Substitutions in a helical minibinder directed at phospholipase A2

The binder covered a surface of phospholipase A2 formed partly by helices and partly by loops, where aliphatic and aromatic side chains lie around a positively charged arginine. The target, from a laurasiatherian mammal, belongs to a family of enzymes that hydrolyse phospholipids. All structures and binding outcomes described here were computed, and none was measured in an assay.

Target sequence: PLMQSLGAAARPLSFIWMVVGATGSFGQMRGCVGTRTPLAYIRYGCYCGLGGHGQPRDAIDWCCHRHDCCYTHAEQAGCRPKIERYSWQCDNQNIVCGESPNKCEELLCKCDKEIAYCLAQTKYNLKYLFYPRFLCGKDSPKCD

Starting binder sequence: QTIEERVEEEIDKTEREYLKGKAEIRQQMKRQGSSQSEIDEALMKLADRLLGRLEKDVEKILQ

The predicted pose of the binder on its target:
């Protein structure tokens, strides 16, 4: 199967979409620029995977917090991150979002592109894999 | 049972297995006098094995 056809079925990074579409656009996008399996982020820190609360624990957790904010912004603009699809291609370790007249596809592709690059620049801290979410507290940074 | 629920169960199972294995490795290797670096390497290998297995199990569910 071609990357283009798989990219057209892209799923966003919400807990359910990340899990169901681990081989979908985000998983394949991250593979374009990084090396760690996307399942390494399925339950990491306070924000990676199912949404979260509290202070992000490290750089990876901050990437996930920003991505959650990106999706929230897209939802506020009327987009459906859990459902909407977009096209993209891997061009020599560069993520290229497909041409689209659809603003939502542009926004969602941008959200996923940004976290893929963000995660590629981080060091993985095993102590945050399957981190107990009750340790995260209630005081969450605002988006922006 | 939905696909999402089945996948979530596999993730929960993997989490429990990892946390149990992590505690066991830490206790046993500290008792043996292993360095923190050696313990971290063993935990990395455990995580890689369990996440690799989870990936295969999820792929089966999504087929």

The starting design, which served as the initial lead, met the target with two helices. On binder helix 1, E8, D12 and E15 formed salt bridges with target R43, and I11 lay against target I42 and R43. Binder T14, E15 and Y18 contacted target F130, with Y18 also reaching target L129. On binder helix 2, L54 and E55 rested on target L39, and L62 on target V20.

With E15->D, predicted binding weakened. Binder E15 had both paired with target R43 and leaned on target F130, whereas the mutant could not be placed reliably on the target. Aspartate keeps the charge but is one methylene shorter, which suggested that reach mattered here as well as charge.

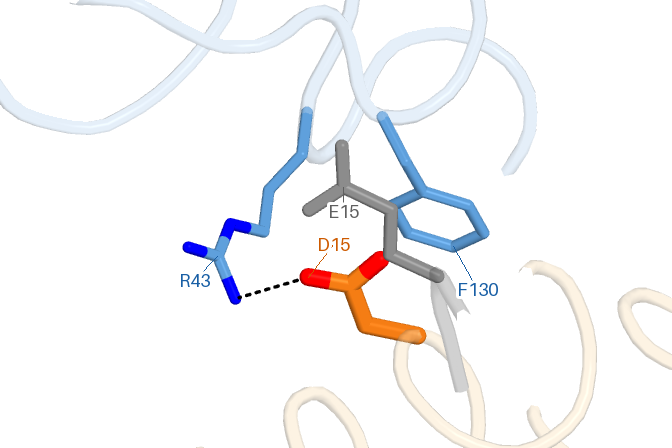
Binder substitution E15->D beside target R43 and F130, with the old side chain in gray, the new one in orange and target residues in blue. In every panel, a dashed line is a polar contact in that particular model; some don't hold up in repeat predictions, and the text doesn't count them.

Where E8->L/D12->W was made, the computed affinity slipped. Both helix 1 carboxylates had paired with target R43, and no well-defined complex emerged without them. Hydrophobic side chains cannot offset the charge of an arginine, a likely cause of the loss, although the two substitutions were not separated.

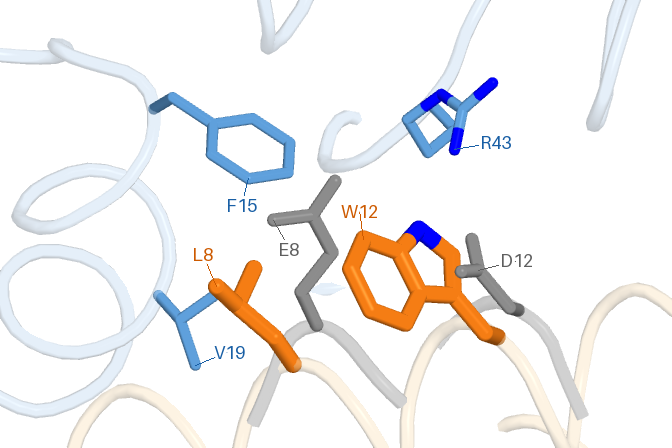
Binder substitutions E8->L/D12->W with target F15, V19 and R43.

Judged against the current lead, E4->G conferred greatly improved binding in the prediction. Binder E4, near the start of helix 1, had made no consistent contact; the glycine only grazed target F15, and the binder shifted on the target. So slight a contact did not explain the gain, though removing a charged side chain may have let the helix settle more favorably. This mutant became the current lead.

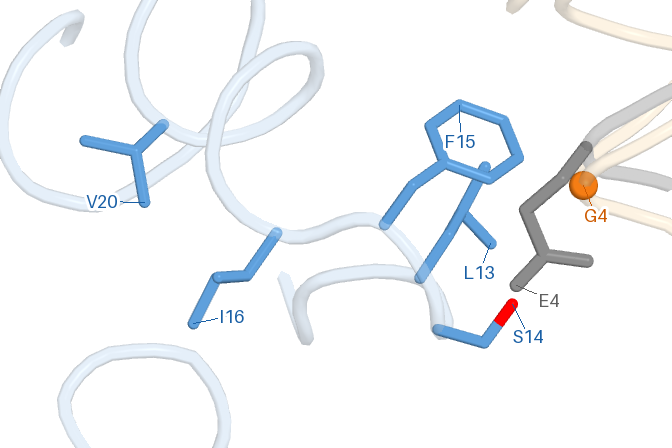
Binder substitution E4->G with target L13, S14, F15, I16 and V20.

The G4->N/I11->E/L19->F mutant, set against the current lead, was modelled as a weaker binder. On binder helix 1, N4 lay against target I16, and F19 pressed on target F130, which the leucine had only brushed. Binder I11 had contacted target M18, I42 and R43; the glutamate kept I42 and formed a salt bridge with R43. The binder moved, bringing its L51 onto target L129 but breaking the bridge between its E8 and target R43. The new acid may have displaced an existing partner while costing hydrophobic contact, but its effect was not isolated.

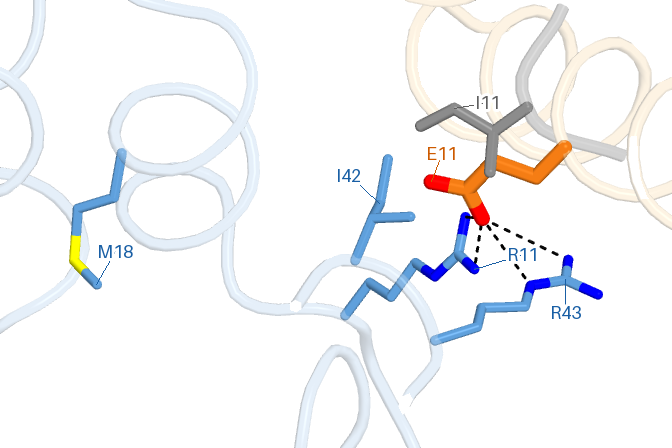
Binder substitution I11->E with target R11, M18, I42 and R43.

The E5->Y/E8->Q/D12->P mutant was expected to bind far less avidly than the current lead. Binder position 5 stayed out of contact, while positions 8 and 12 lost their salt bridges to target R43: Q8 merely skimmed target L50, and P12 had no lasting partner. The binder shifted, and its L62 met target T23. Loss of charge pairing probably contributed, as may proline, which lacks the amide hydrogen needed within a helix.

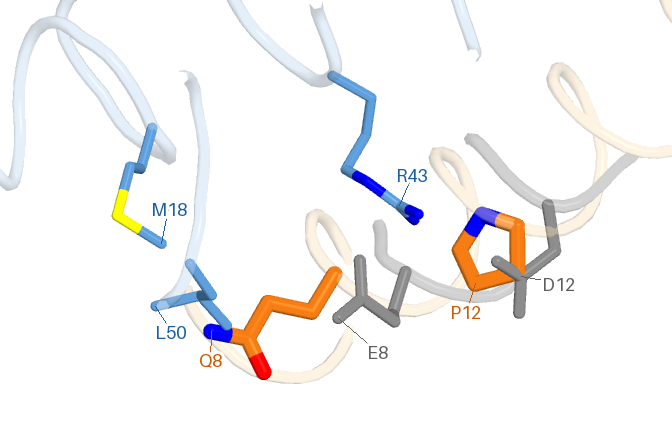
Binder substitutions E8->Q/D12->P with target M18, R43 and L50.

When E8->F/L43->W/L51->F was applied, predicted binding went down sharply. Binder E8 had paired with target R43, while on helix 2, binder L43 had lightly touched target L126 and binder L51 had grazed target L39, A40 and L129. The mutant had no dependable bound arrangement, so the lost charge could not be distinguished from possible crowding by the aromatic rings.

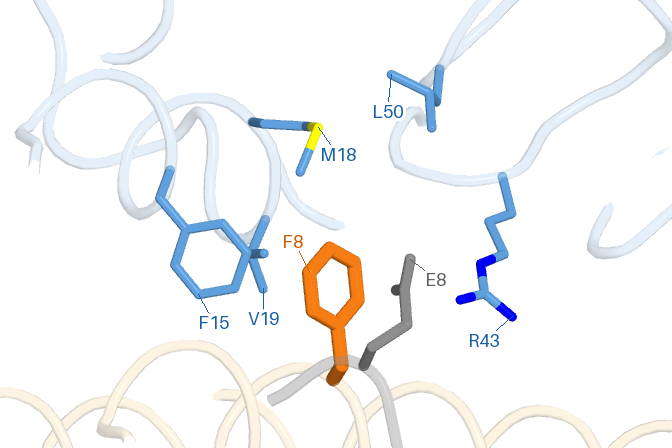
Binder substitution E8->F with target F15, M18, V19, R43 and L50.

With I3->P, modelled binding weakened. Neither side chain at this early helix 1 position made a persistent contact, so the interface did not explain the result. Proline may have altered the first turn of the helix.

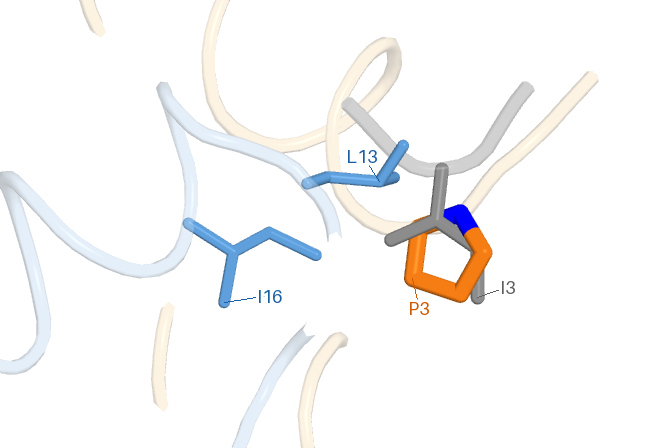
Binder substitution I3->P with target L13 and I16.

Where Y18->W was made, predicted affinity fell steeply. The tryptophan on helix 1 lay against target L129 and F130 as the tyrosine had, and binder E55 even gained a hydrogen bond to target T37. These contacts did not account for the loss, although the larger indole may have fitted the loop less well.

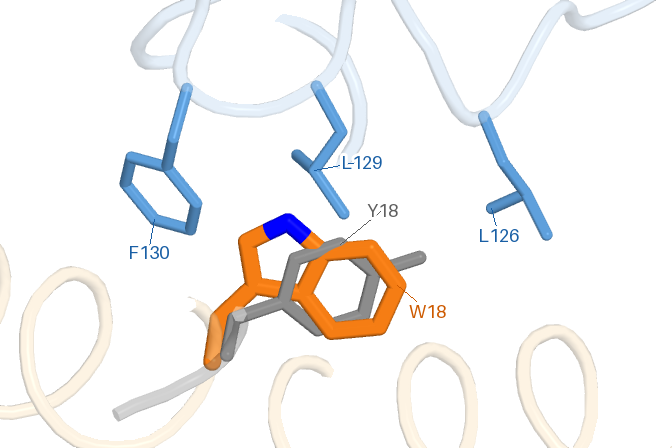
Binder substitution Y18->W with target L126, L129 and F130.

Judged against the current lead, L19->F/A47->L conferred improved computed binding. On binder helix 1, F19 turned a glancing contact with target F130 into a full one. On helix 2, binder A47 had scarcely reached target L126 and L129, whereas the leucine sat against target Y124 and L129. The binder shifted, bringing its L43 onto target L126 and its M44 onto target Y124. The larger nonpolar side chains probably covered this hydrophobic patch more completely. Neither was tested alone, and L19->F had also appeared in a losing combination, so the gain was assigned to the pair. Both were carried forward with E4->G.

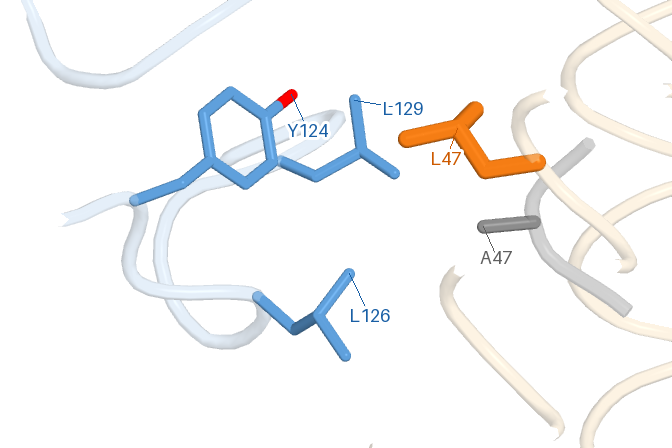
Binder substitution A47->L with target Y124, L126 and L129.

The S37->A mutant, set against the current lead, was predicted to be an equivalent binder. This helix 2 position made no regular contact with the target as either residue, which probably made the hydroxyl dispensable. The substitution was not retained.

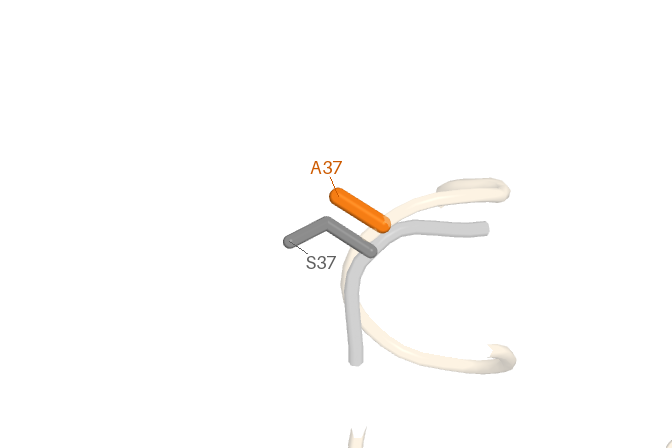
Binder substitution S37->A, with no target residue near enough to be drawn.

The L47->M mutant was expected to bind less avidly than the current lead. Methionine kept the contacts with target Y124 and L129 and added target L126, but binder L43 lost its own contact with L126. The branched, less flexible leucine may have fitted the patch better while leaving room for its helix 2 neighbor.

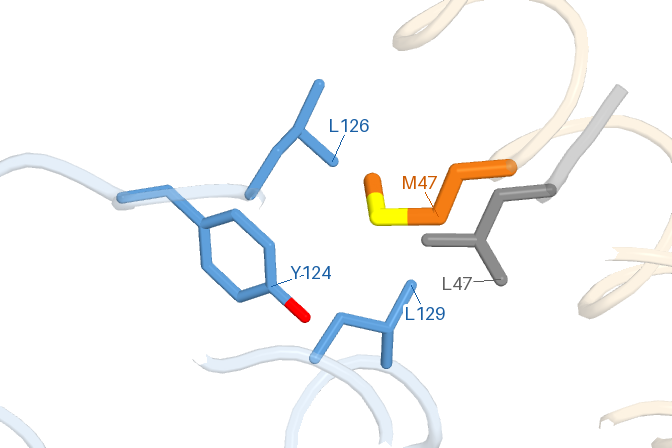
Binder substitution L47->M with target Y124, L126 and L129.

When D12->R was applied, computed binding went down markedly. Binder D12 had formed a salt bridge with target R43, and the mutant found no well-supported position on the target. Reversing the charge presumably replaced attraction with repulsion, in keeping with the losses seen in the other mutants lacking this aspartate.

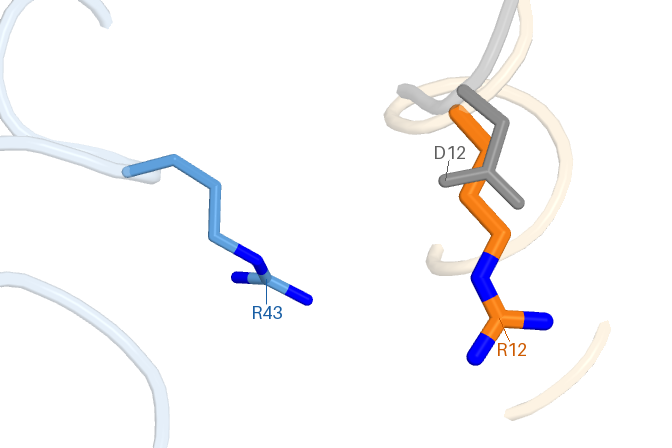
Binder substitution D12->R with target R43.

With E15->Y, predicted binding weakened greatly. In place of the glutamate's contacts with target R43 and F130, the tyrosine hydrogen-bonded to the backbone of target L39 and lay against target I42 and L129. The binder moved, and its Y18 came off target F130. Together with the aspartate result, this suggested that position 15 needed both the charge and the length of glutamate.

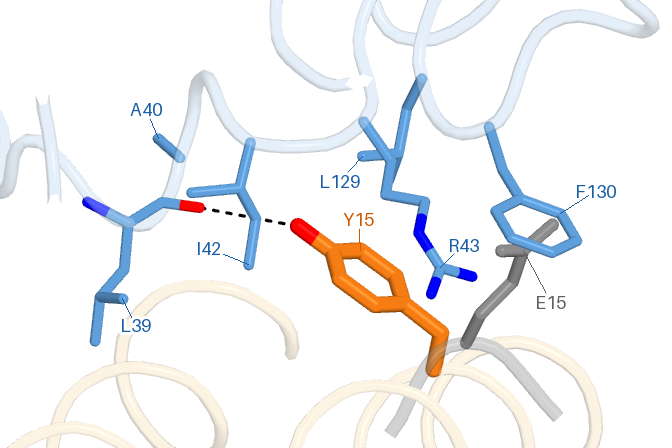
Binder substitution E15->Y with target L39, I42, R43, L129 and F130.

Where E59->Y was made, modelled affinity was essentially preserved. Neither residue at this helix 2 position engaged the target consistently, so the ring apparently had nothing to rest on. The current lead was kept.

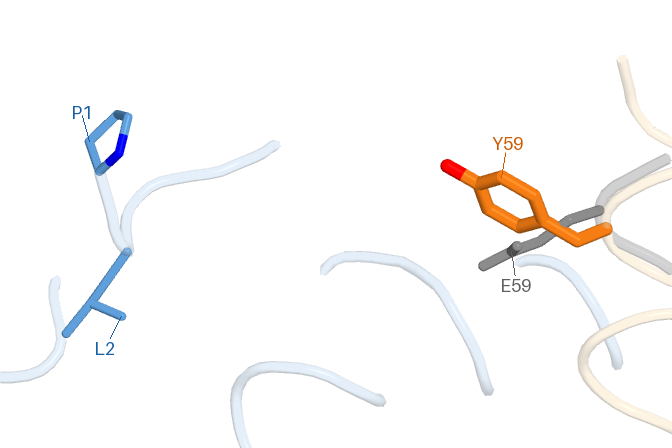
Binder substitution E59->Y with target P1 and L2.

Judged against the current lead, E5->Q/E55->G/V58->I conferred improved predicted binding. Binder position 5 on helix 1 remained out of contact. On helix 2, G55 only brushed target L39, where the glutamate had rested, and position 58 exchanged a faint contact with target V19 for one with L39. The contacts offered no clear explanation, although removing a carboxylate from beside a hydrophobic residue may have helped. All three substitutions were carried forward, their separate contributions unknown.

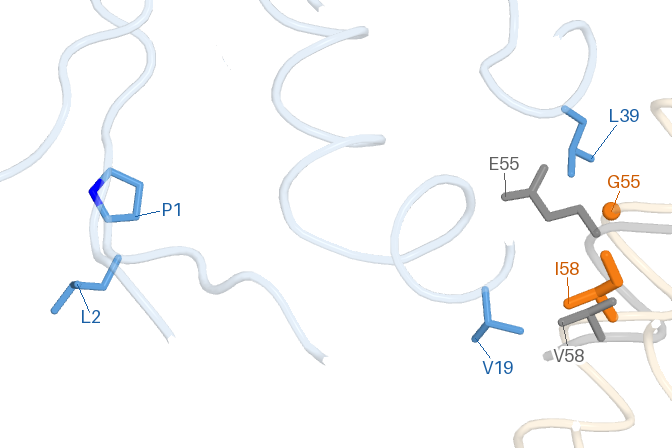
Binder substitutions E55->G/V58->I with target P1, L2, V19 and L39.

The E8->P/E15->N mutant, set against the current lead, was computed to be a much weaker binder. Both glutamates had paired with target R43, with binder E8 also lying on target F15 and binder E15 on target F130. No trustworthy complex was obtained, probably reflecting the loss of both charges and perhaps distortion of helix 1 by proline.

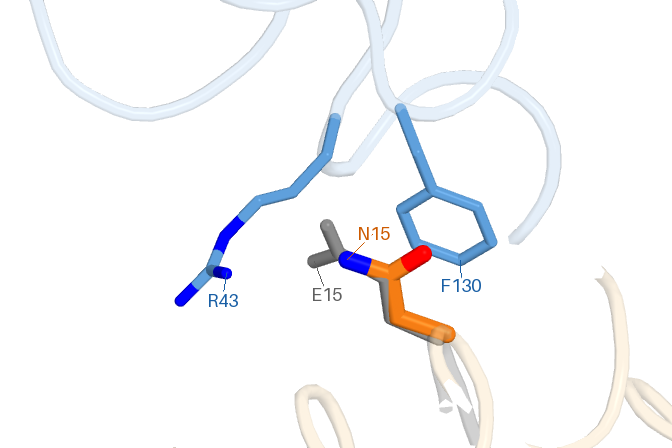
Binder substitution E15->N with target R43 and F130.

The L46->F/K56->R mutant was expected to bind about as well as the current lead. Both helix 2 positions lacked stable target contacts before and after, and each kept its hydrophobic or basic character. Neither substitution was retained.

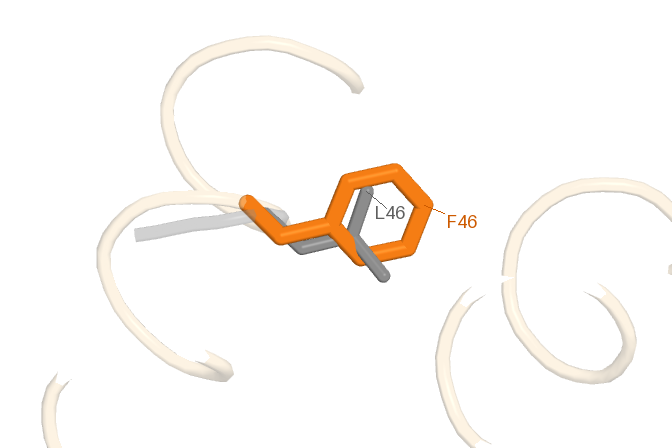
Binder substitution L46->F, with no target residue near enough to be drawn.

The best design overall was E4->G/E5->Q/L19->F/A47->L/E55->G/V58->I. It was predicted to bind far better than the starting design, and its interface was modelled with confidence.

Final binder sequence: QTIGQRVEEEIDKTEREYFKGKAEIRQQMKRQGSSQSEIDEALMKLLDRLLGRLGKDIEKILQ

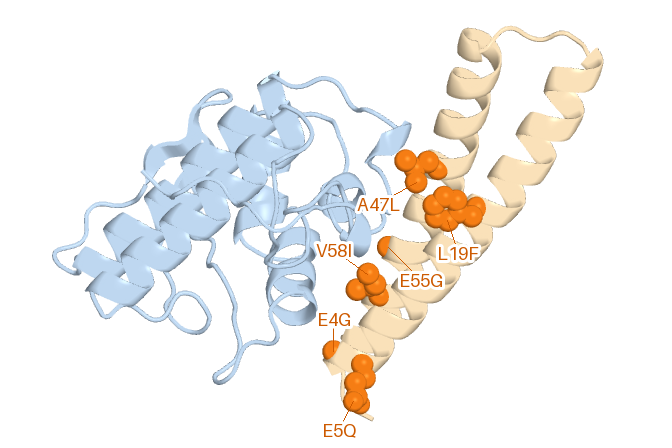
The whole final complex, with the target in pale blue, the binder in pale orange and the side chains that differ from the start as orange spheres.

Taken together, the predictions favored an acidic cluster facing target R43, flanked by hydrophobic contacts. On binder helix 1, this meant carboxylates at positions 8 and 12 and a full-length glutamate at 15, with aliphatic V7 on target V19, I11 on target I42 and R43, and aromatic Y18 and F19 at the target loop bearing L129 and F130. On binder helix 2, they favored nonpolar L43, M44 and L47 over target Y124, L126 and L129, with binder L51 against target L39 and A40. At the margins of the binder's interface, glycine was preferred to glutamate at position 4 and, as part of a combination, at 55. The predictions disfavored removing, shortening or reversing the acids around target R43, placing proline in binder helix 1, and substituting tryptophan at binder position 18 or methionine at 47, while changes at helix 2 positions that made no contact offered no advantage.